Biochemist: Which surface of the target does this minibinder cover?

Structural biologist: A mostly helical patch, with an adjoining loop, on a DUF2481 domain-containing protein from Listeria. It offers aromatic rings, charged side chains and exposed backbone. Every structure and outcome we discuss is computed, not measured.

Biochemist: The target sequence is: MATNKEKQMKIIQELVKKDLSFSKRKNLLDKLAVLEKQGTEAKMRKRRRTVIQSTICHKDFEKLTIYELINLRNAGLSFTSIAEYFSISTSTLHQFKINFEKTYYRYFKQDKYKANKAANFSWDEKP

The starting binder, our first baseline, is: MYRFILERFKRNFAQASTAEQKKDIFEETLRIFAKGIRKSLRNGDFKEAARLAKEKKEAIEIYKRSQ

Predicted complex (target, then binder):
């Protein structure tokens, strides 16, 4: 199975060949742009996973505390990214926040969330 | 889901550092128990309602001991 990097290299090797038609060259460049975007998204997913693992010692939603959720949110992680990590629905995670709403809003810092999101997770963000 | 209310309470309560934080966690947990017990009774699941009532009693005892 060819890796994303191997697929990119094959396209680059085709692009350096002489006598490519205009349409073939455009097609190859479009494919390369898609692969480059996919590679960037994969790197960002790994960064999110690393930040989560550095903040908590488990992967068990049943053991997640409201304070752990707040820390992840303040680190710039979206609800979608956190729910993906725990393999739960975003609806389930939102219900957890609602159950501890007073505590959540006391310590969640919107400005900190926005700054960390912009600094570390600038694309592929979902609500 | 109401399966892990007591376990999560214990973890939240241990991480709460001030009396105000402990009180907030306790009150929020009691509301979750109330919702779960009402749902169980509405559905006729009296074994689940009893299980939740027992967990609620334990959470109350934990809070009382911390006072």
């Amino acid at each position: 199975m060819a890796t994303n990097k191997e697929k990119q290299m094959k396209i680059i090797q085709e692009l350096v060949k002489k006598d490519l038609s205009f349409s073939k060259r455009k097609n190859l460049l479009d494919k390369l742009a898609v692969l480059e975007k996919q590679g960037t998204e994969a790197k960002m997913r790994k960064r999110r996973r690393t930040v989560i693992q550095s903040t908590i010692c488990h992967k068990d939603f049943e053991k997640l505390t409201i304070y752990e959720l707040i820390n992840l949110r303040n680190a710039g992680l979206s609800f979608t990214s956190i729910a993906e990590y725990f393999s739960i629905s975003t609806s389930t995670l939102h219900q957890f926040k609602i159950n501890f709403e007073k505590t959540y809003y006391r310590y969640f810092k919107q400005d900190k969330y926005k700054a960390n999101k912009a600094a570390n997770f600038s694309w592929d963000e979902k609500p | 889901m109401y399966r892990f209310i007591l376990e999560r309470f214990k973890r939240n309560f241990a991480q709460a550092s001030t009396a105000e934080q402990k009180k907030d966690i306790f009150e929020e947990t009691l509301r979750i128990f109330a919702k779960g017990i009402r749902k169980s009774l509405r559905n006729g699941d009296f074994k689940e309602a009893a299980r939740l009532a027992k967990e609620k009693k334990e959470a109350i005892e934990i809070y009382k001991r911390s006072q």

How does the binder substitution p.Ala16Phe look for binding?

Structural biologist: Poor; predicted binding deteriorates. Ala16, in the loop between the binder's first two helices, rests against target Tyr67. Phenylalanine also reaches target Ile66, Thr103 and Tyr107, but binder Ile25 loses Tyr67 and binder Arg11 shifts its contacts. The ring may unsettle the surrounding fit, so alanine stays.

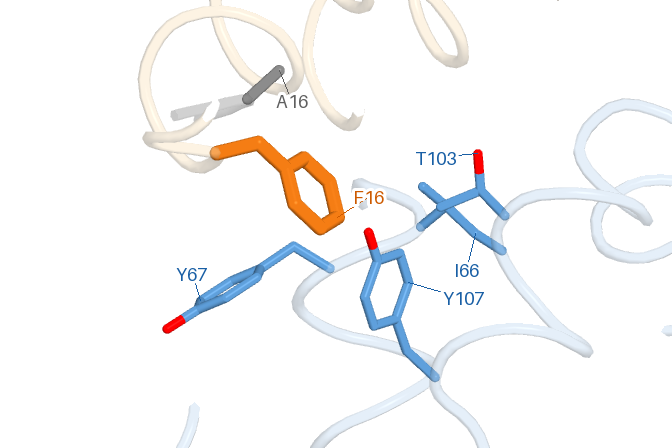
p.Ala16Phe beside target Ile66, Tyr67, Thr103 and Tyr107, with the old side chain gray, the new one orange and target residues blue. Each close-up shows one of several predicted models, with close polar atoms joined by dashes; the text follows the consensus of the predictions, so the two can differ.

Biochemist: Give me a call on p.Ile32Val: keep, cut, or indifferent?

Structural biologist: Keep; modelled binding improves, and this becomes the baseline. In helix 2, isoleucine meets target Asn99 and Phe100, while valine retains only Asn99. Binder Arg11 and Glu28 gain hydrogen bonds to the backbone of target Lys63 and Glu101, respectively, so the smaller side chain perhaps lets the helices settle better.

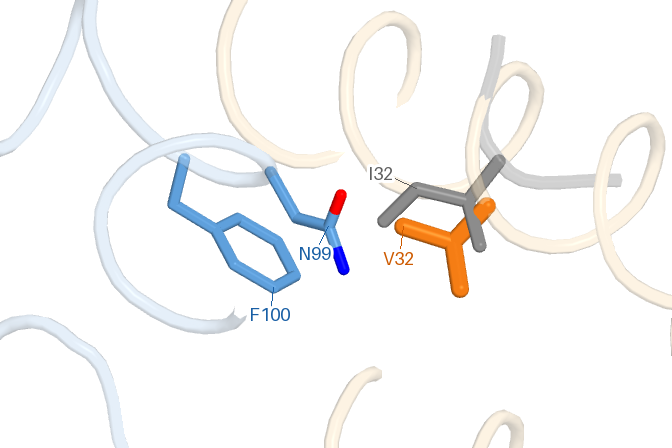
p.Ile32Val with target Asn99 and Phe100.

Biochemist: Tell me if p.Arg11Met compromises binding.

Structural biologist: Yes, predicted binding is compromised, so Arg11 stays in helix 1. Methionine still lies against target Lys63 but cannot donate arginine's hydrogen bond to its backbone, which probably explains the loss.

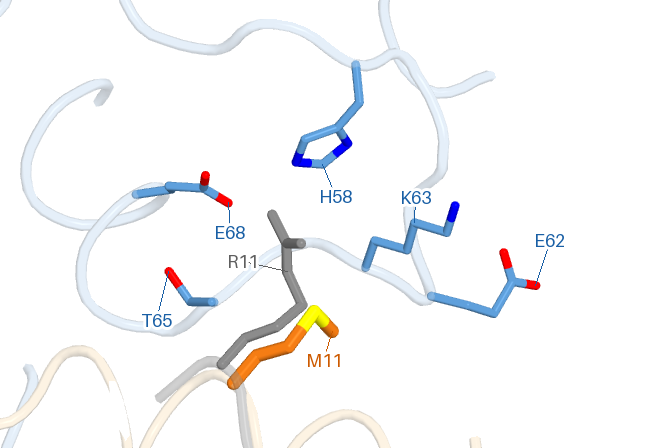
p.Arg11Met with target Glu62, Lys63, Thr65 and Glu68.

Biochemist: Real talk, is p.Ile25Leu with p.Glu28Leu bad news for binding?

Structural biologist: Yes, computed binding suffers badly, and both are dropped. In the baseline's helix 2, Ile25 touches target Tyr67 and Thr103, while Glu28 hydrogen-bonds to the target backbone from Glu101 to Thr103 and to the Thr103 hydroxyl. The mutant cannot be placed reliably. Leucine's inability to make those bonds is a plausible cause, though either substitution could contribute.

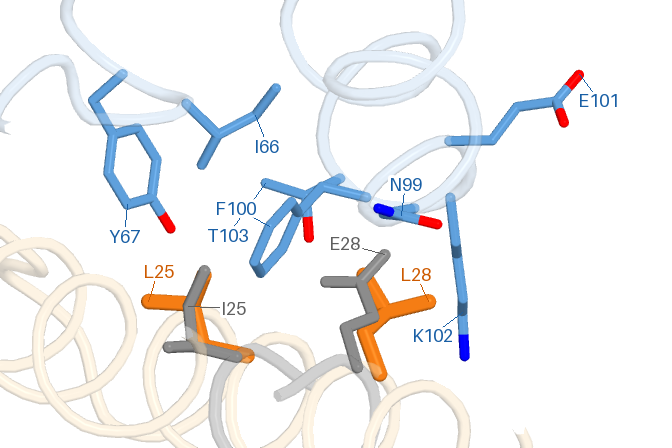
p.Ile25Leu and p.Glu28Leu with target Tyr67, Phe100, Glu101, Lys102 and Thr103.

Biochemist: How does p.Gln15Asn with p.Thr29Val look?

Structural biologist: Very poor; predicted binding falls sharply, so neither is kept. Gln15 in helix 1 hydrogen-bonds to target Thr65 and leans on Tyr67, while Thr29 in helix 2 only grazes target Phe100. Asparagine may be too short to reach, but with paired changes and no dependable bound structure, that is a guess.

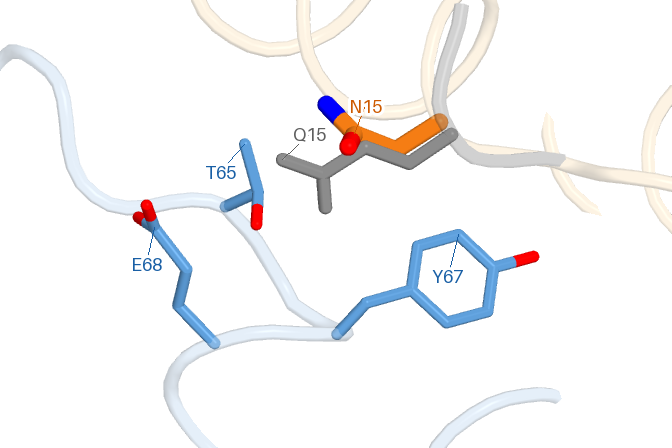
p.Gln15Asn with target Thr65, Tyr67 and Glu68.

Biochemist: Your call on p.Phe4Tyr with p.Arg11Ser: keep, cut, or indifferent?

Structural biologist: Cut; modelled binding worsens. Near the binder's N-terminus, tyrosine meets target Glu62 just as phenylalanine does. Ser11 loses arginine's packing and backbone hydrogen bond with target Lys63 and merely brushes Thr65, making it the likelier culprit.

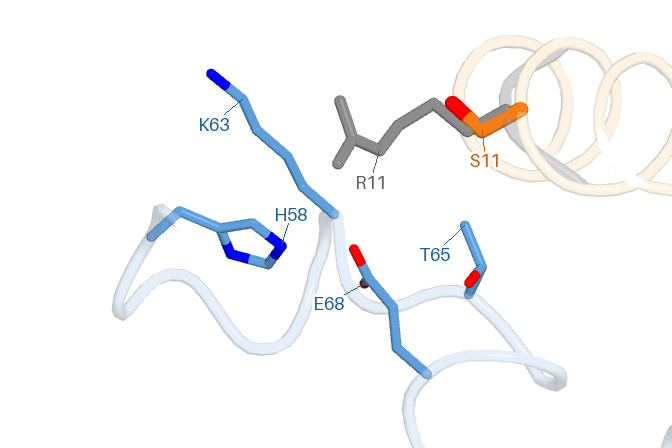
p.Arg11Ser with target His58, Lys63, Thr65 and Glu68.

Biochemist: Tell me if p.Phe4Tyr alone compromises binding.

Structural biologist: No, predicted binding is about the same, and the baseline stands. Either ring contacts target Glu62, with no evident benefit from the hydroxyl. That points to p.Arg11Ser as the previous mutant's problem.

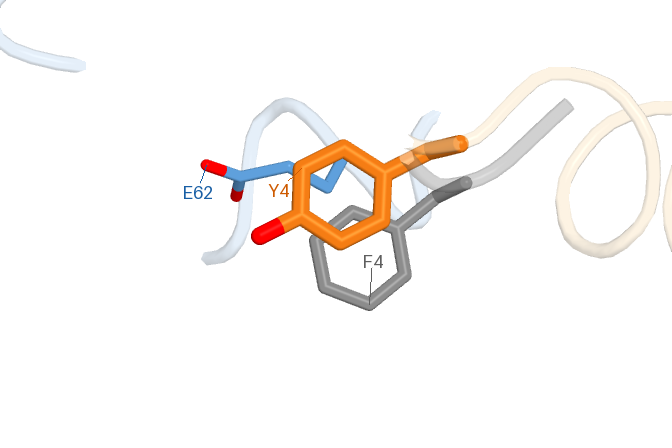
p.Phe4Tyr with target Glu62.

Biochemist: Is p.Glu28Met bad news?

Structural biologist: Yes, computed binding suffers, so it is dropped. Methionine preserves contact with target Phe100 and Lys102 but forfeits the hydrogen bonds to Glu101, Lys102 and Thr103. Binder Ile25 also loses target Thr103. This exposed backbone seems to need a polar partner.

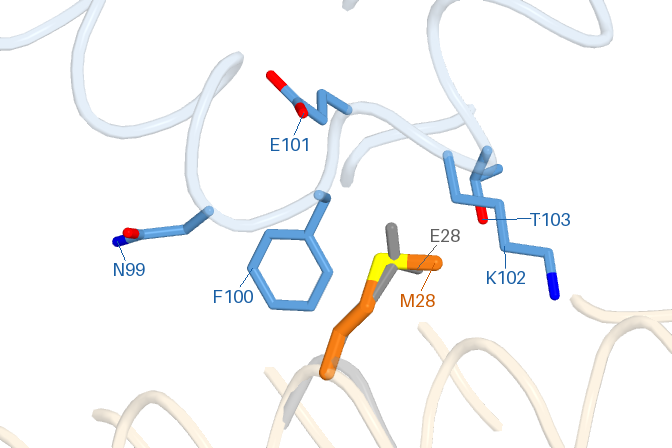
p.Glu28Met with target Phe100, Glu101, Lys102 and Thr103.

Biochemist: How does p.Asn12Leu look for binding?

Structural biologist: Very poor; predicted binding deteriorates steeply, and asparagine stays. From helix 1, Asn12 sits against target Thr65 and hydrogen-bonds to the Ile66 backbone. Leucine is similar in size but nonpolar, so losing that bond is a likely cause, although the mutant's placement is too uncertain to inspect.

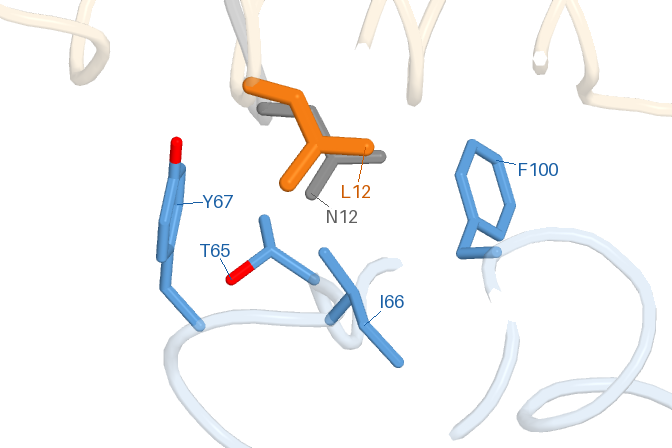
p.Asn12Leu with target Thr65, Ile66, Tyr67 and Phe100.

Biochemist: Keep, cut, or indifferent on p.Phe4Ala?

Structural biologist: Keep; modelled binding improves, giving a new baseline. Alanine still touches target Glu62, so the contacts don't explain the gain. A large hydrophobic ring may simply be unhelpful beside that carboxylate.

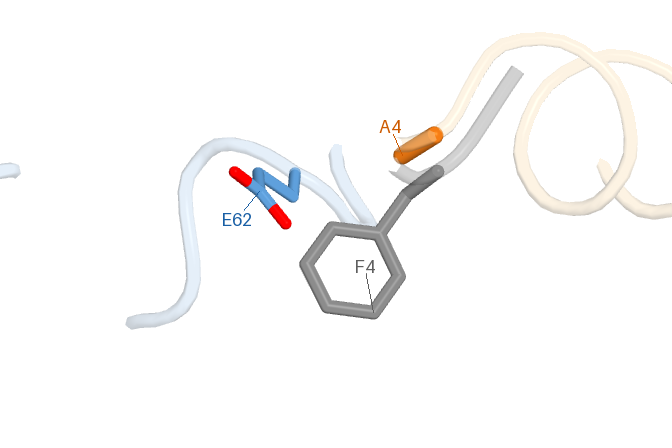
p.Phe4Ala with target Glu62.

Biochemist: Tell me if p.Arg8Thr with p.Gln21Thr compromises binding.

Structural biologist: Yes, severely in the prediction, so both are discarded. Arg8 in helix 1 hydrogen-bonds to the backbone of target Phe61 and Leu64 and lies along Glu62 and Phe96; threonine contacts only Phe100. In helix 2, Thr21 retains glutamine's hydrogen bond to target Tyr107 but shifts its packing to Tyr67. Other contacts rearrange, and binder Arg11 loses a salt bridge to target Glu68. I suspect the loss of Arg8's reach, though this pair doesn't isolate it.

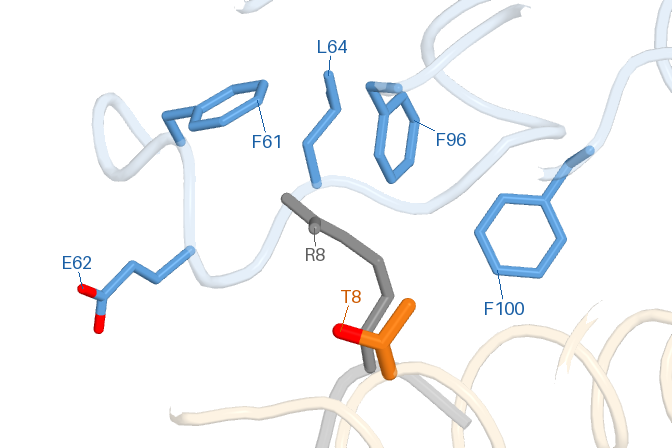
p.Arg8Thr with target Phe61, Glu62, Leu64, Phe96 and Phe100.

Biochemist: Frankly, is p.Glu28Phe bad news?

Structural biologist: Yes, expected binding suffers greatly, and the baseline holds. No trustworthy bound arrangement emerges. Phenylalanine cannot replace glutamate's hydrogen bonds around target Lys102 and Thr103, and its rigid ring is presumably harder to accommodate than flexible methionine.

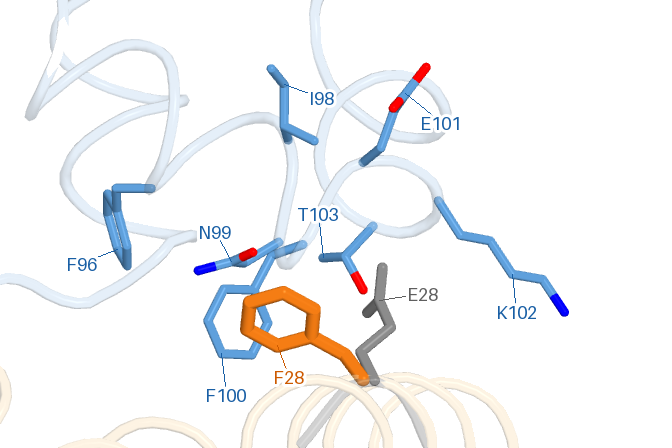
p.Glu28Phe, laid onto the baseline's pose, with target Phe96, Phe100, Lys102 and Thr103.

Biochemist: How does p.Ala16Ser with p.Gln21Met look?

Structural biologist: Promising: predicted binding improves, and both enter the baseline. Serine stays against target Tyr67 and adds a hydrogen bond to it. Methionine gives up the hydrogen bond to target Tyr107 but nestles against both tyrosines, a good setting for a flexible nonpolar chain. Either change, or both, could be responsible.

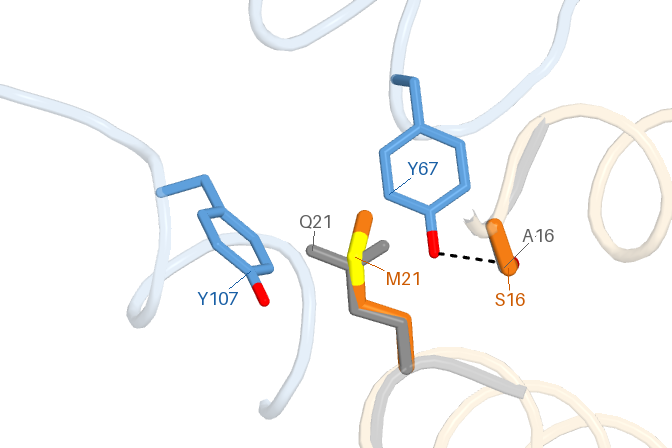
p.Ala16Ser and p.Gln21Met with target Tyr67 and Tyr107.

Biochemist: Give me a call on p.Glu7Ile with p.Glu28Gln.

Structural biologist: Keep both; computed binding improves, so the baseline moves. Glu7 in helix 1 has no steady target contact, and isoleucine just skims target Glu62 and Lys63. Gln28 retains hydrogen bonds to the target's Lys102 and Thr103 backbone and Thr103 hydroxyl, though the Glu101 bond and some nearby packing disappear. A negative charge appears dispensable here, but neither substitution can take sole credit.

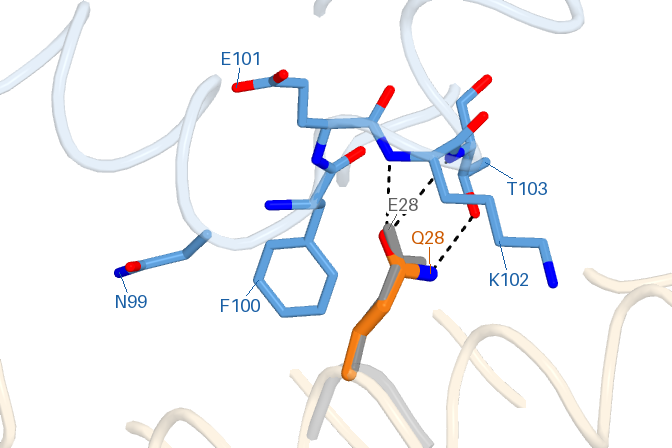
p.Glu28Gln with target Phe100, Glu101, Lys102 and Thr103.

Biochemist: Does p.Ser16Ile compromise binding?

Structural biologist: Yes, predicted binding is heavily compromised, so serine stays. Isoleucine still meets target Tyr67 but loses the hydrogen bond. Its branched bulk may also strain the binder's loop, consistent with phenylalanine faring worse than alanine there.

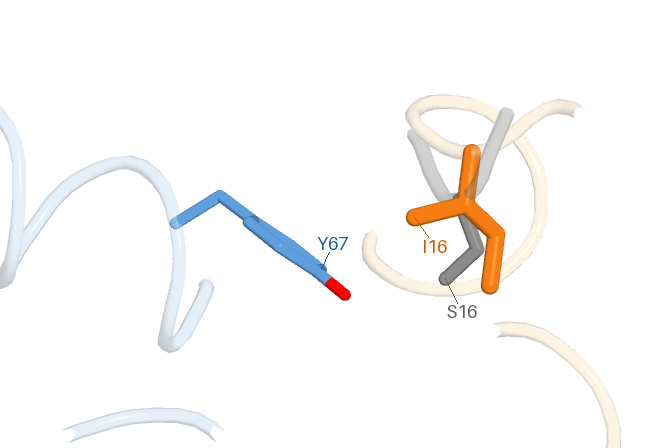
p.Ser16Ile with target Tyr67.

Biochemist: Real talk, is p.Arg3Ala with p.Asn12His bad news?

Structural biologist: No, it's neutral news: modelled binding is about level, and the baseline is unchanged. Near the binder's N-terminus, alanine loses Arg3's salt bridge with target Glu62. His12 preserves the bond to the target's Ile66 backbone and extends its packing from Thr65 to Ile66, Tyr67 and Phe100. A gain may offset a loss, or both changes may matter little.

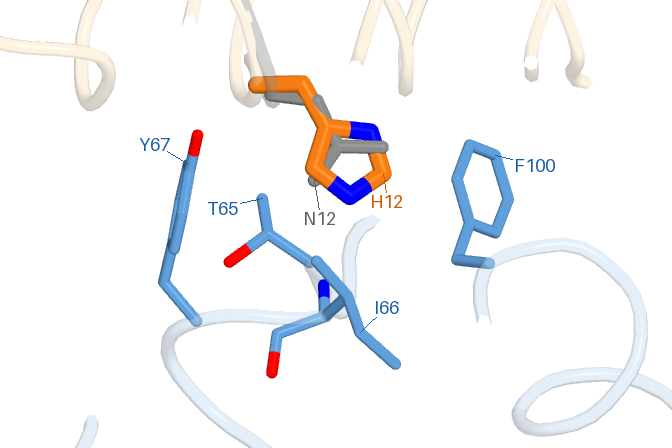
p.Asn12His with target Thr65, Ile66, Tyr67 and Phe100.

Biochemist: Which design comes out best overall?

Structural biologist: The one carrying p.Phe4Ala, p.Glu7Ile, p.Ala16Ser, p.Gln21Met, p.Glu28Gln and p.Ile32Val. Its predicted binding is far better than the starting binder's, and its interface is modelled confidently.

Its sequence is: MYRAILIRFKRNFAQSSTAEMKKDIFEQTLRVFAKGIRKSLRNGDFKEAARLAKEKKEAIEIYKRSQ

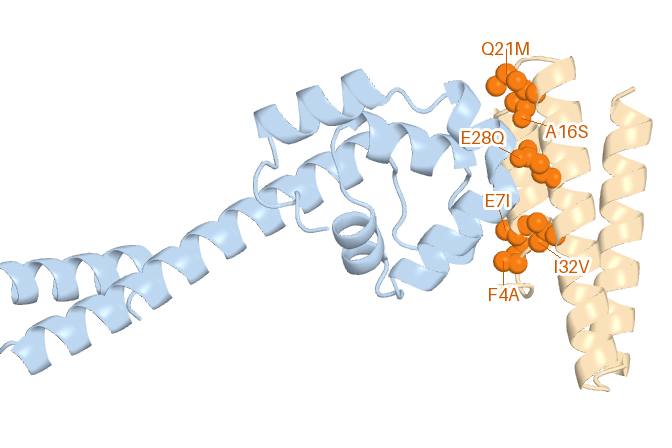
The final complex, with the target pale blue, the binder pale orange and side chains that differ from the start as orange spheres.

Biochemist: So what does this target want from a binder?

Structural biologist: The predictions favor side chains that hydrogen-bond to its exposed backbone. On the binder, that means long donors at Arg8 and Arg11 for target Phe61, Lys63 and Leu64; asparagine, or perhaps histidine, at 12 for target Ile66; and glutamine or glutamate at 28 for target Lys102 and Thr103.

Around target Tyr67 and Tyr107, they favor binder Gln15, a small Ser16 and a flexible Met21, although much of that evidence, like that for Arg8, comes from paired substitutions. Binder Glu20 and Asp24 form salt bridges with the target's Lys102 and Arg106 patch, but their importance is untested. Smaller side chains, alanine and valine, suit binder positions 4 and 32.

The predictions argue against bulk at binder position 16, nonpolar replacements at 11, 12 or 28, and shortening the long polar side chains of helix 1. Extra hydrophobic contact seems a poor trade for a hydrogen bond to this target's backbone.